Design review: a minibinder against RNA polymerase sigma-24

A phenylalanine, next to a tyrosine on one of the target's helices, sits in the middle of this binding site. The target is RNA polymerase subunit sigma-24 from Bacillales, and the 63-residue binder lays its third helix across the site, with its second helix at the edge. All structures and outcomes here are computed, and no affinity is measured.

Target sequence: MDLEKIASDAVSGDEDAFVMLMKAFKADLYRTAYAYLKNEQDAVDAVQETTYRAYKSIKTLKQPAYAKTWMIRIMINVCQTELKKKKRMVPQLFEESEMATDVKDSFLETAEALDSLEPDERELVHMKYFQDMTITQVAHALNMPEGTVKTKLYKSLSRLKRWFEKGEHTRVSK

Starting binder: MSEEIKRLIKKAQKAAKESPEALEKARKELRKAAKEDPDITAKEWYQVGLVLLSAAVYNKFHN

Co-folded model of the target and the binder:
Amino acid sequence: MDLEKIASDAVSGDEDAFVMLMKAFKADLYRTAYAYLKNEQDAVDAVQETTYRAYKSIKTLKQPAYAKTWMIRIMINVCQTELKKKKRMVPQLFEESEMATDVKDSFLETAEALDSLEPDERELVHMKYFQDMTITQVAHALNMPEGTVKTKLYKSLSRLKRWFEKGEHTRVSK
Amino acid sequence: MSEEIKRLIKKAQKAAKESPEALEKARKELRKAAKEDPDITAKEWYQVGLVLLSAAVYNKFHN
């Protein structure tokens, strides 16, 4: 499947190509939404909202080769808006883990560290480590120089390191 | 979560302590296995991402 050709056709107004593009990215979009919202129905709703926004703006996509990263950026914005609404509610984390207890504790620690990041830092980390984007793809999605992406990512990882060091002292205490 | 993905998670955690190259190989292997697993859930995909993030932090600042 030539996704760049399909994306180019969608940019030109081909609605069948747009549908094909959304089908190709559905799993990635859902996974992105779930990573942010940690709720299956909310993730479904976010995919629907992202589909609508992508349909309205697909003609603004300047480089069809980056259609996936462009759509994931839209999804992240949808999710960040939804999280602001939910800040008035008690968030629920990993209650039904099937993993061993020590792995479950590592998941909770890392998820809490993500919550400690500023929104722009969290966006970078999600793109790089949850959506498995390259630095070049992230730079293009954010319209940001690669050097700036590298610097911001390093700062984000440094903040996470400091957060983990605090948690390590807490876990290691007798 | 499948036993293969659990094994590859532990492999990635070990690789993070060895070298950047070992971690990159383990990351690719884990992501490939996750993409090829027809039963992987979005929750499990997220958990793989958490593992790889923590591994990357450790590797970056201890190697």

Each design is compared with the parent, the best binder so far. Substitutions are always in the binder, and the residues they contact are the target's.

Ala42Gly with Ala56Ser, both in helix 3, is predicted to destabilize the complex. Ala42 rests against the target's Tyr30, Arg31 and Tyr34, whereas glycine only grazes the tyrosines. Ser56 keeps the contact with Tyr129. The lost methyl group is a plausible cause, though the substitutions are not separated.

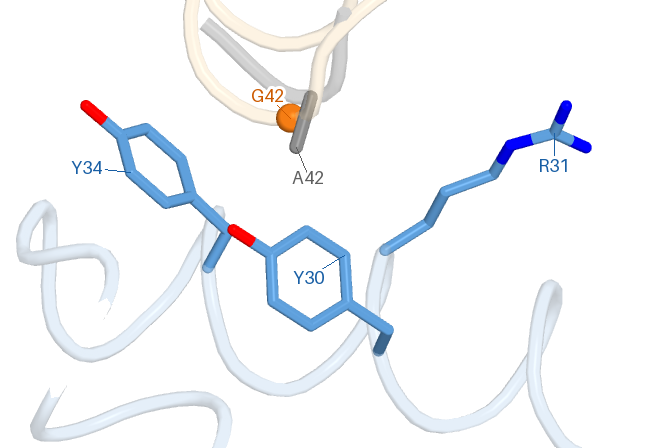
Ala42Gly beside target Tyr30, Arg31 and Tyr34, with the old side chain gray, the new one orange and target residues blue. These views use one predicted model apiece and draw its polar contacts as dashes; a bond that most other predictions lack is treated as absent in the text.

The next design models Phe61Leu, near the end of helix 3, and it appears to impair binding. The ring lies against Tyr154, Leu157, Ser158 and Lys161. Leucine keeps only Lys161 and adds Glu165, so it seems to cover this patch poorly.

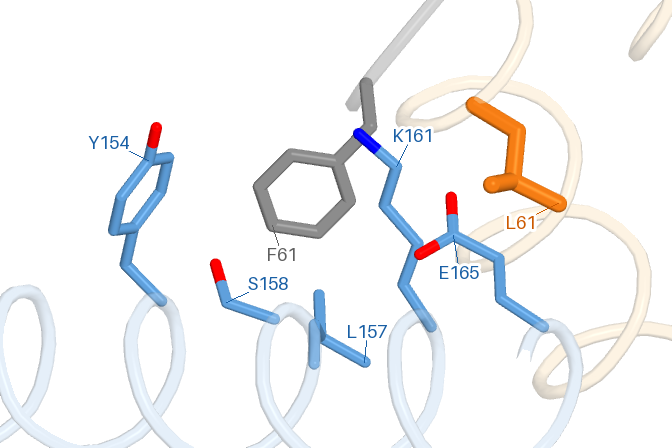
Phe61Leu with target Tyr154, Leu157, Ser158, Lys161 and Glu165.

The Lys6Pro and Lys43Asn design is predicted to perform worse than the parent. Position 6 makes no lasting contact, but proline may disturb helix 1. Asn43, in helix 3, still meets Tyr34. Elsewhere, salt bridges to Asp132 rearrange and binder Arg31 loses its hydrogen bond to the Tyr129 backbone.

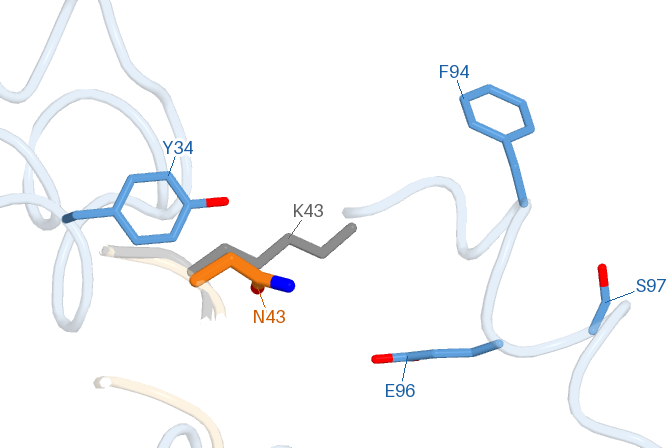
Lys43Asn with target Tyr34, Phe94, Glu96 and Ser97.

For Trp45Arg with Leu52Tyr, in helix 3, the prediction is poorer binding. Trp45 lies against target Arg31 and hydrogen-bonds to the Phe130 backbone; arginine merely brushes Phe130. Tyr52 reaches Tyr129 and Asp132, where leucine had no steady contact, and the binder shifts. Either substitution could be responsible.

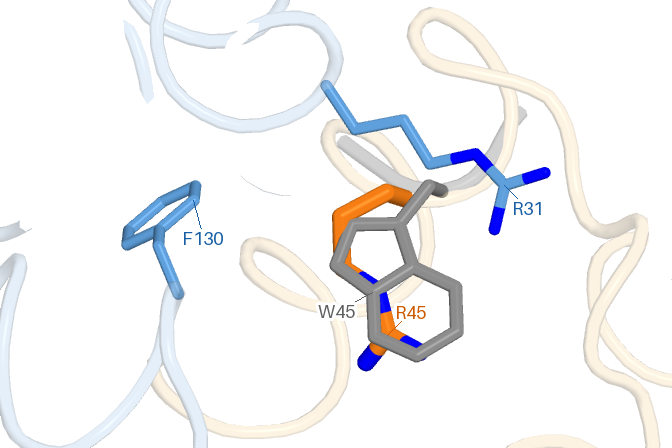
Trp45Arg with target Arg31 and Phe130.

Ala42Tyr with Tyr46Phe is predicted to stabilize the complex. Tyr42 offers a larger surface to the same Tyr30, Arg31 and Tyr34. One helical turn along, Phe46 keeps Tyr34, Ala35, Lys38 and Phe130 and adds Leu114, perhaps suiting this largely nonpolar spot better without a hydroxyl. The pair shares the credit and becomes the parent.

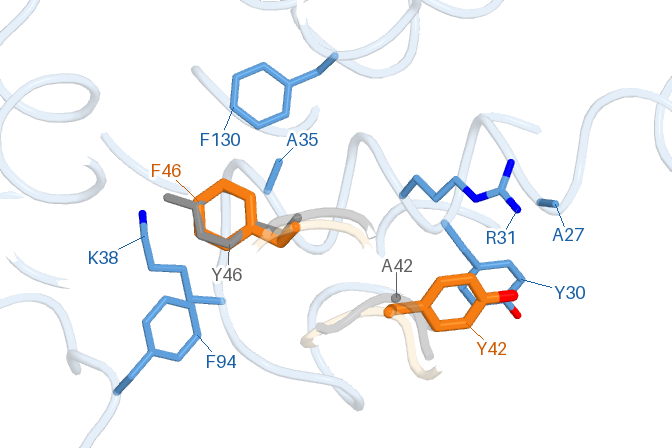
Tyr46Phe and Ala42Tyr with target Tyr30, Arg31, Ala35, Lys38 and Phe130.

Modeled together, Arg31Leu and Ala56Ser appear to impair binding severely. Binder Arg31, in helix 2, hydrogen-bonds to the backbone of Tyr129 and Phe130 and forms a salt bridge with Asp132. Leucine can do neither. Ser56 still touches Tyr129, making the lost arginine the likelier cause.

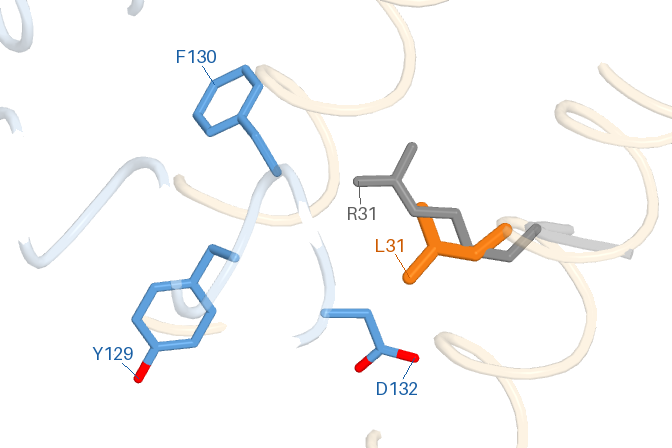
Arg31Leu with target Tyr129, Phe130 and Asp132.

The Gly49Ser and Phe61Tyr design is computed to fare worse than the parent. Ser49, midway along helix 3, meets Phe130 more fully than glycine, and Tyr61 keeps the ring's contacts while hydrogen-bonding to Ser158 and the Tyr154 backbone. However, binder Leu50 loses Phe130 and Phe46 loses Leu114, which may outweigh those additions.

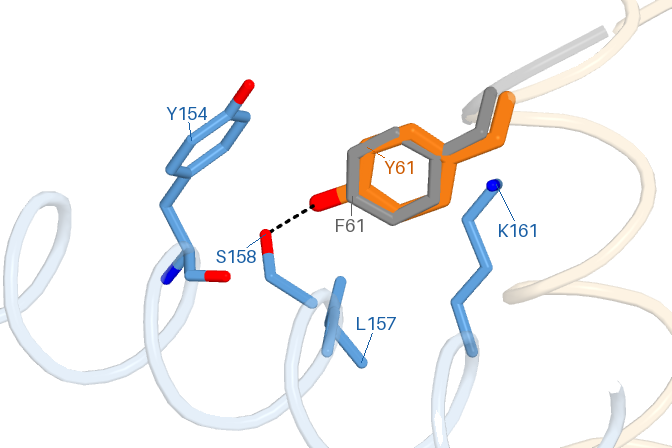
Phe61Tyr with target Tyr154, Leu157, Ser158 and Lys161.

Leu50Val comes out with much poorer predicted binding. Leu50, central in helix 3, fits among Phe107, Thr110, Ala111 and Phe130. Valine loses Ala111, and binder Phe46 loses Tyr34. A shorter, beta-branched side chain probably underfills this pocket.

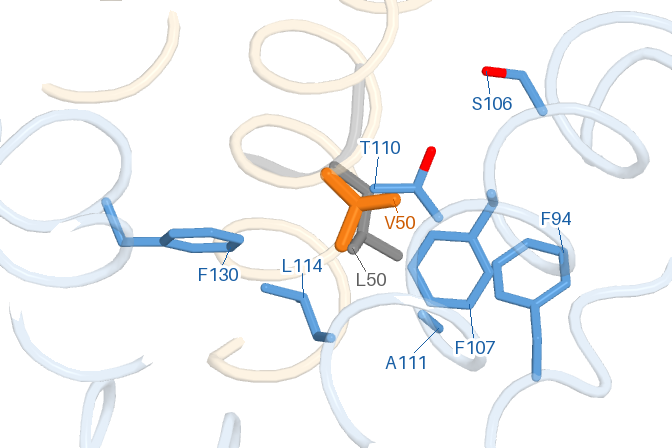
Leu50Val with target Phe107, Thr110, Ala111 and Phe130.

Gly49Leu with Val51Thr is predicted to destabilize the complex greatly. In the parent, Gly49 skims Phe130 and Val51 touches Phe107. The design has no reliable modeled placement, so contacts cannot distinguish crowding at 49 from added polarity at 51.

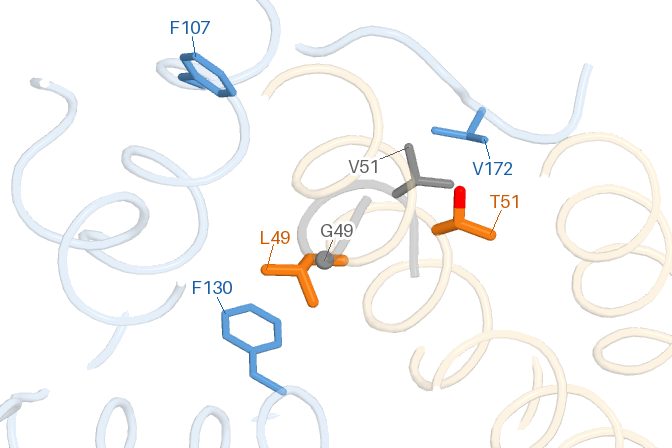
Gly49Leu and Val51Thr with target Phe107 and Phe130.

When Val51Leu and Ala56Tyr are modeled, they appear to weaken binding. Both helix 3 positions grow yet keep the same partners, Phe107 and Tyr129 respectively. The contacts do not explain the loss.

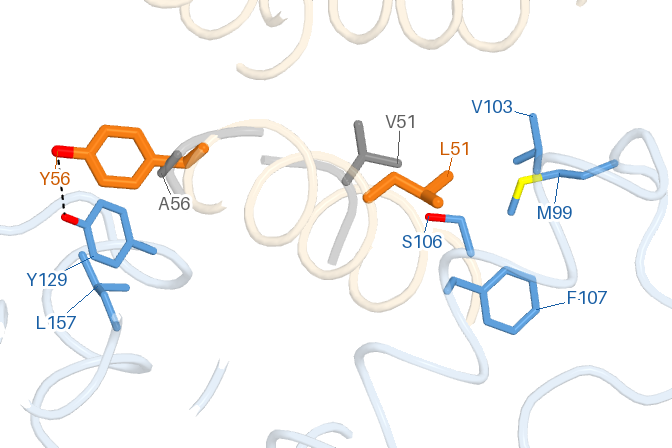
Val51Leu and Ala56Tyr with target Phe107 and Tyr129.

The Tyr42Ile and Phe61Leu design is predicted to perform far worse than the parent. Ile42 keeps the tyrosine's partners and adds Glu40, while Leu61 holds only Lys161. Phe61Leu alone was already unfavorable, and losing a ring at both ends of helix 3 may compound the cost.

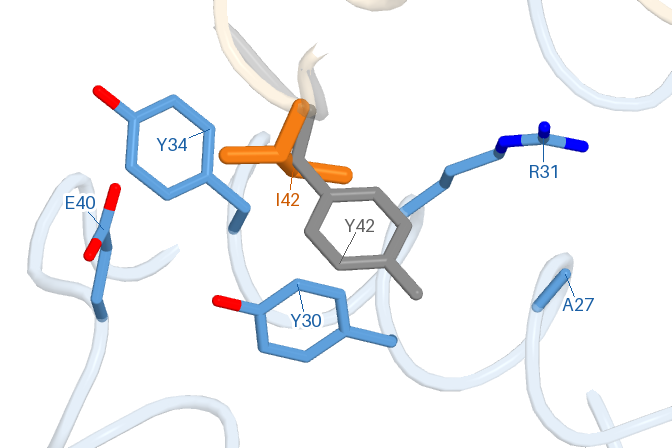
Tyr42Ile with target Tyr30, Arg31, Tyr34 and Glu40.

For Leu53Gln, the computed result is much poorer binding. Leu53 points from helix 3 into a hydrophobic pocket of Val125, Tyr129, Phe130 and Leu160. With glutamine, the binder cannot be placed with confidence, probably because burying a polar amide there is costly.

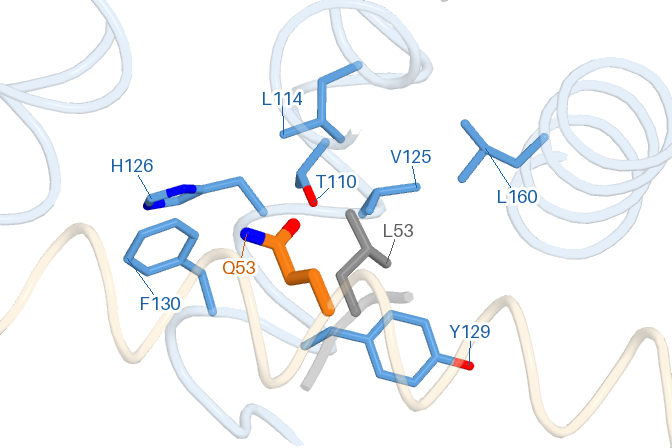
Leu53Gln with target Val125, Tyr129, Phe130 and Leu160.

Lys43Glu with Phe61Ile is expected to destabilize the complex severely. One reverses a charge beside Tyr34, and the other removes the ring beside Tyr154. No dependable binding arrangement emerges, so the cause is unresolved, although the result fits the earlier losses with leucine at 61.

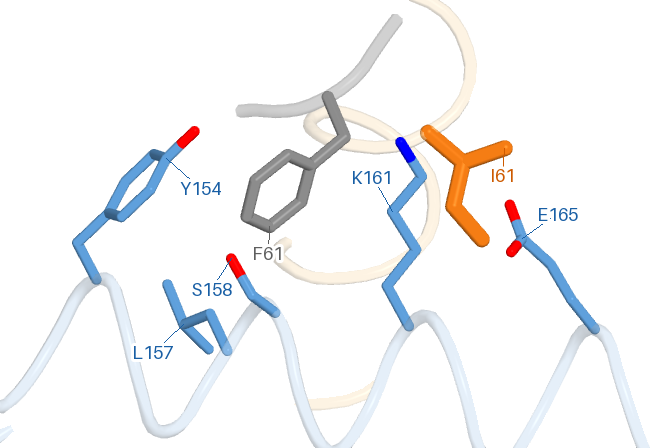
Phe61Ile with target Tyr154, Leu157, Ser158 and Lys161.

The next model carries Ser54Arg, in helix 3, and it appears to enhance binding. Serine touches only Phe164. Arginine keeps that contact and reaches Glu109 to form a salt bridge, the likely source of the gain. This design becomes the parent.

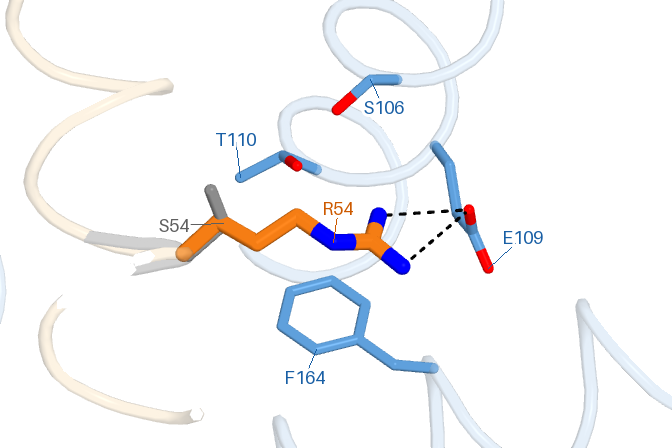
Ser54Arg with target Glu109 and Phe164.

The Arg31Tyr and Trp45Lys design is predicted to fall far below the parent. Tyr31 touches Asp132 but gives up the salt bridge and both backbone hydrogen bonds. Lys45 stays against target Arg31, putting one positive side chain beside another. Both changes could contribute.

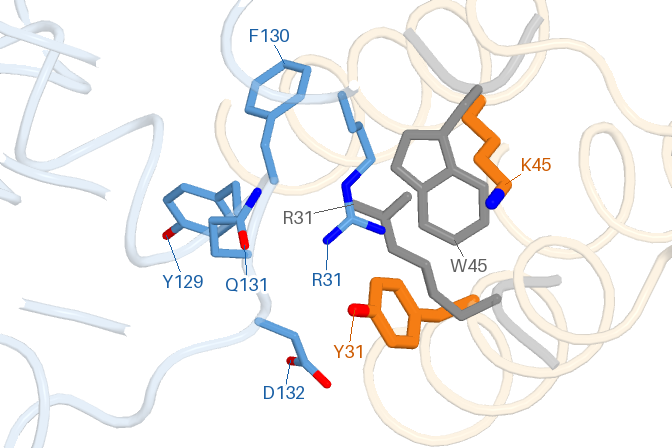
Arg31Tyr and Trp45Lys with target Arg31, Tyr129, Phe130 and Asp132.

Gln47Glu leaves predicted binding essentially unaffected. In helix 3, glutamate keeps Phe107, adds Phe94 and hydrogen-bonds to Ser97, while binder Phe46 loses Ala111. The new contacts bring no clear benefit, and the parent keeps Gln47.

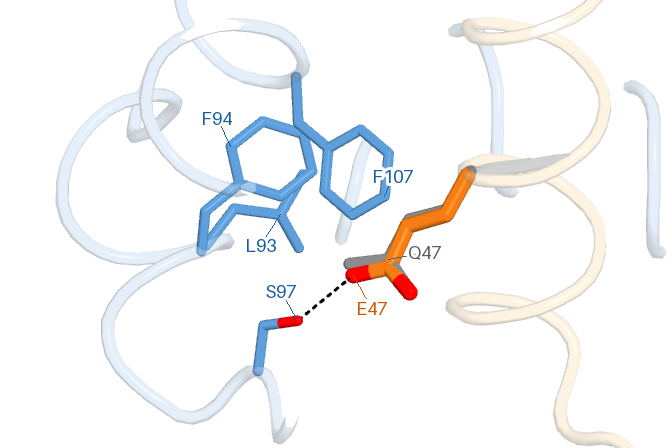
Gln47Glu with target Phe94, Ser97 and Phe107.

Trp45Phe with Gly49Met is predicted to stabilize the complex. Phe45 keeps a ring against target Arg31, and Met49 lies against Phe130, which glycine hardly reached. That nonpolar contact may offset binder Leu50 losing Phe130, binder Arg31 losing its bond to Tyr129, and binder Lys35 approaching the like-charged Arg31 and Lys68 of the target. Neither substitution is isolated, and both pass into the new parent.

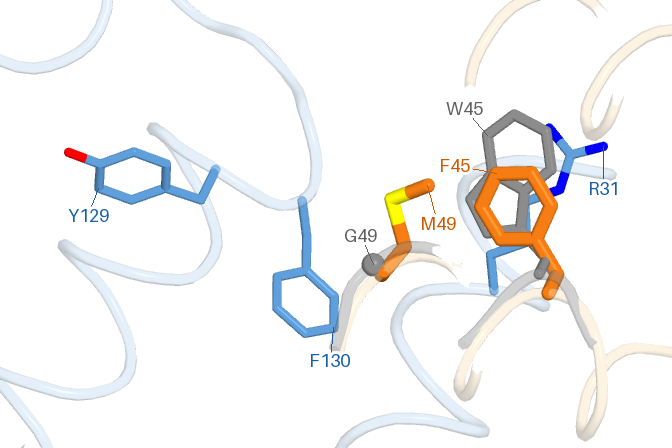
Trp45Phe and Gly49Met with target Arg31, Tyr129 and Phe130.

In the model, Arg31Gly with Met49Leu appears to impair binding greatly. Leu49 still meets Phe130, but glycine abandons the Asp132 salt bridge and the hydrogen bond to the Phe130 backbone. This echoes the other replacements of binder Arg31, though leucine may add to the loss.

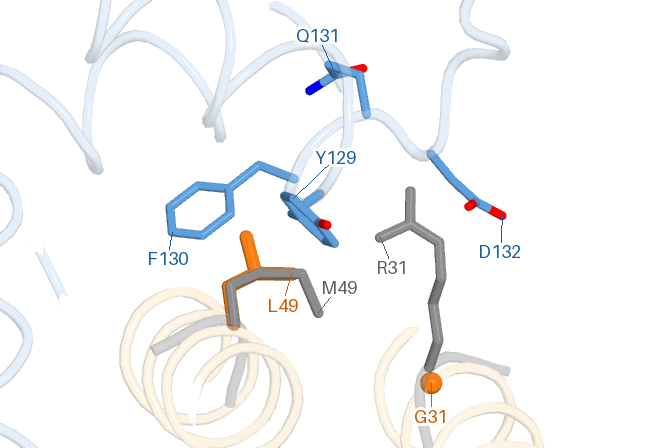
Arg31Gly and Met49Leu with target Tyr129, Phe130 and Asp132.

The Lys35Trp and Met49Val design is computed to perform far worse than the parent. Trp35, in helix 2, removes the like-charge pairing and joins Val49 against Phe130. Yet binder Arg27 loses its Asp132 salt bridge, and binder Arg31 and Leu53 lose their hold on Phe130. Tryptophan's bulk or valine's shape may unsettle this region.

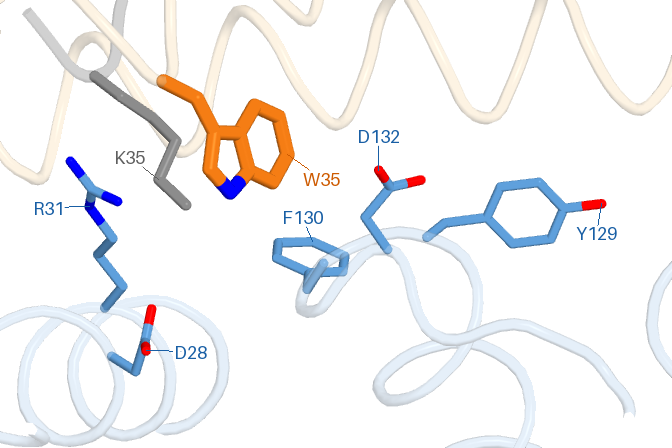
Lys35Trp with target Arg31, Tyr129, Phe130 and Asp132.

The best design overall carries Ala42Tyr, Trp45Phe, Tyr46Phe, Gly49Met and Ser54Arg. Its interface is modeled with confidence, and its predicted binding is far better than the starting binder's.

Final binder: MSEEIKRLIKKAQKAAKESPEALEKARKELRKAAKEDPDITYKEFFQVMLVLLRAAVYNKFHN

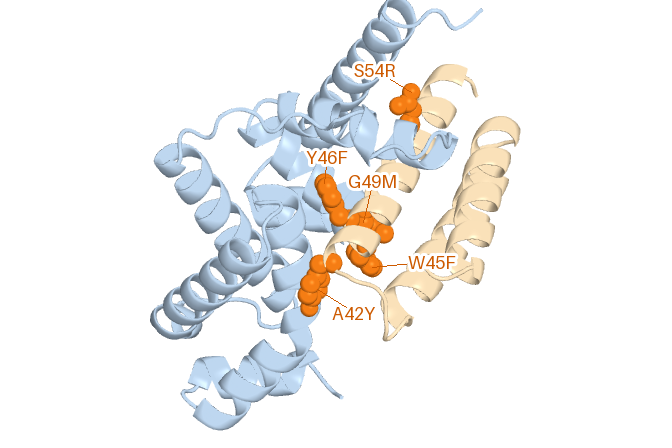
The final complex, with the target pale blue, the binder pale orange and side chains that differ from the start as orange spheres.

The predictions favor a hydrophobic face on helix 3. Single substitutions support binder Leu50 by target Phe107 and Ala111, Leu53 in the pocket by Tyr129 and Phe130, and Phe61 against Tyr154 and Leu157. Paired substitutions support aromatic rings at 42, 45 and 46, around the target's Tyr30, Arg31 and Tyr34, and methionine at 49 against Phe130. At the edges, the models favor arginine at 54 for Glu109 and at 31 for Asp132 and the nearby backbone, although binder Arg31 is never replaced alone.

The predictions argue against shortening Leu50, making 53 polar or putting an aliphatic side chain at 61. With less certainty, they also disfavor positive charge at 45, branched side chains at 49 and extra bulk at 51 or 56. Added contacts appear to help most when the hydrophobic core and the links to Asp132 stay in place.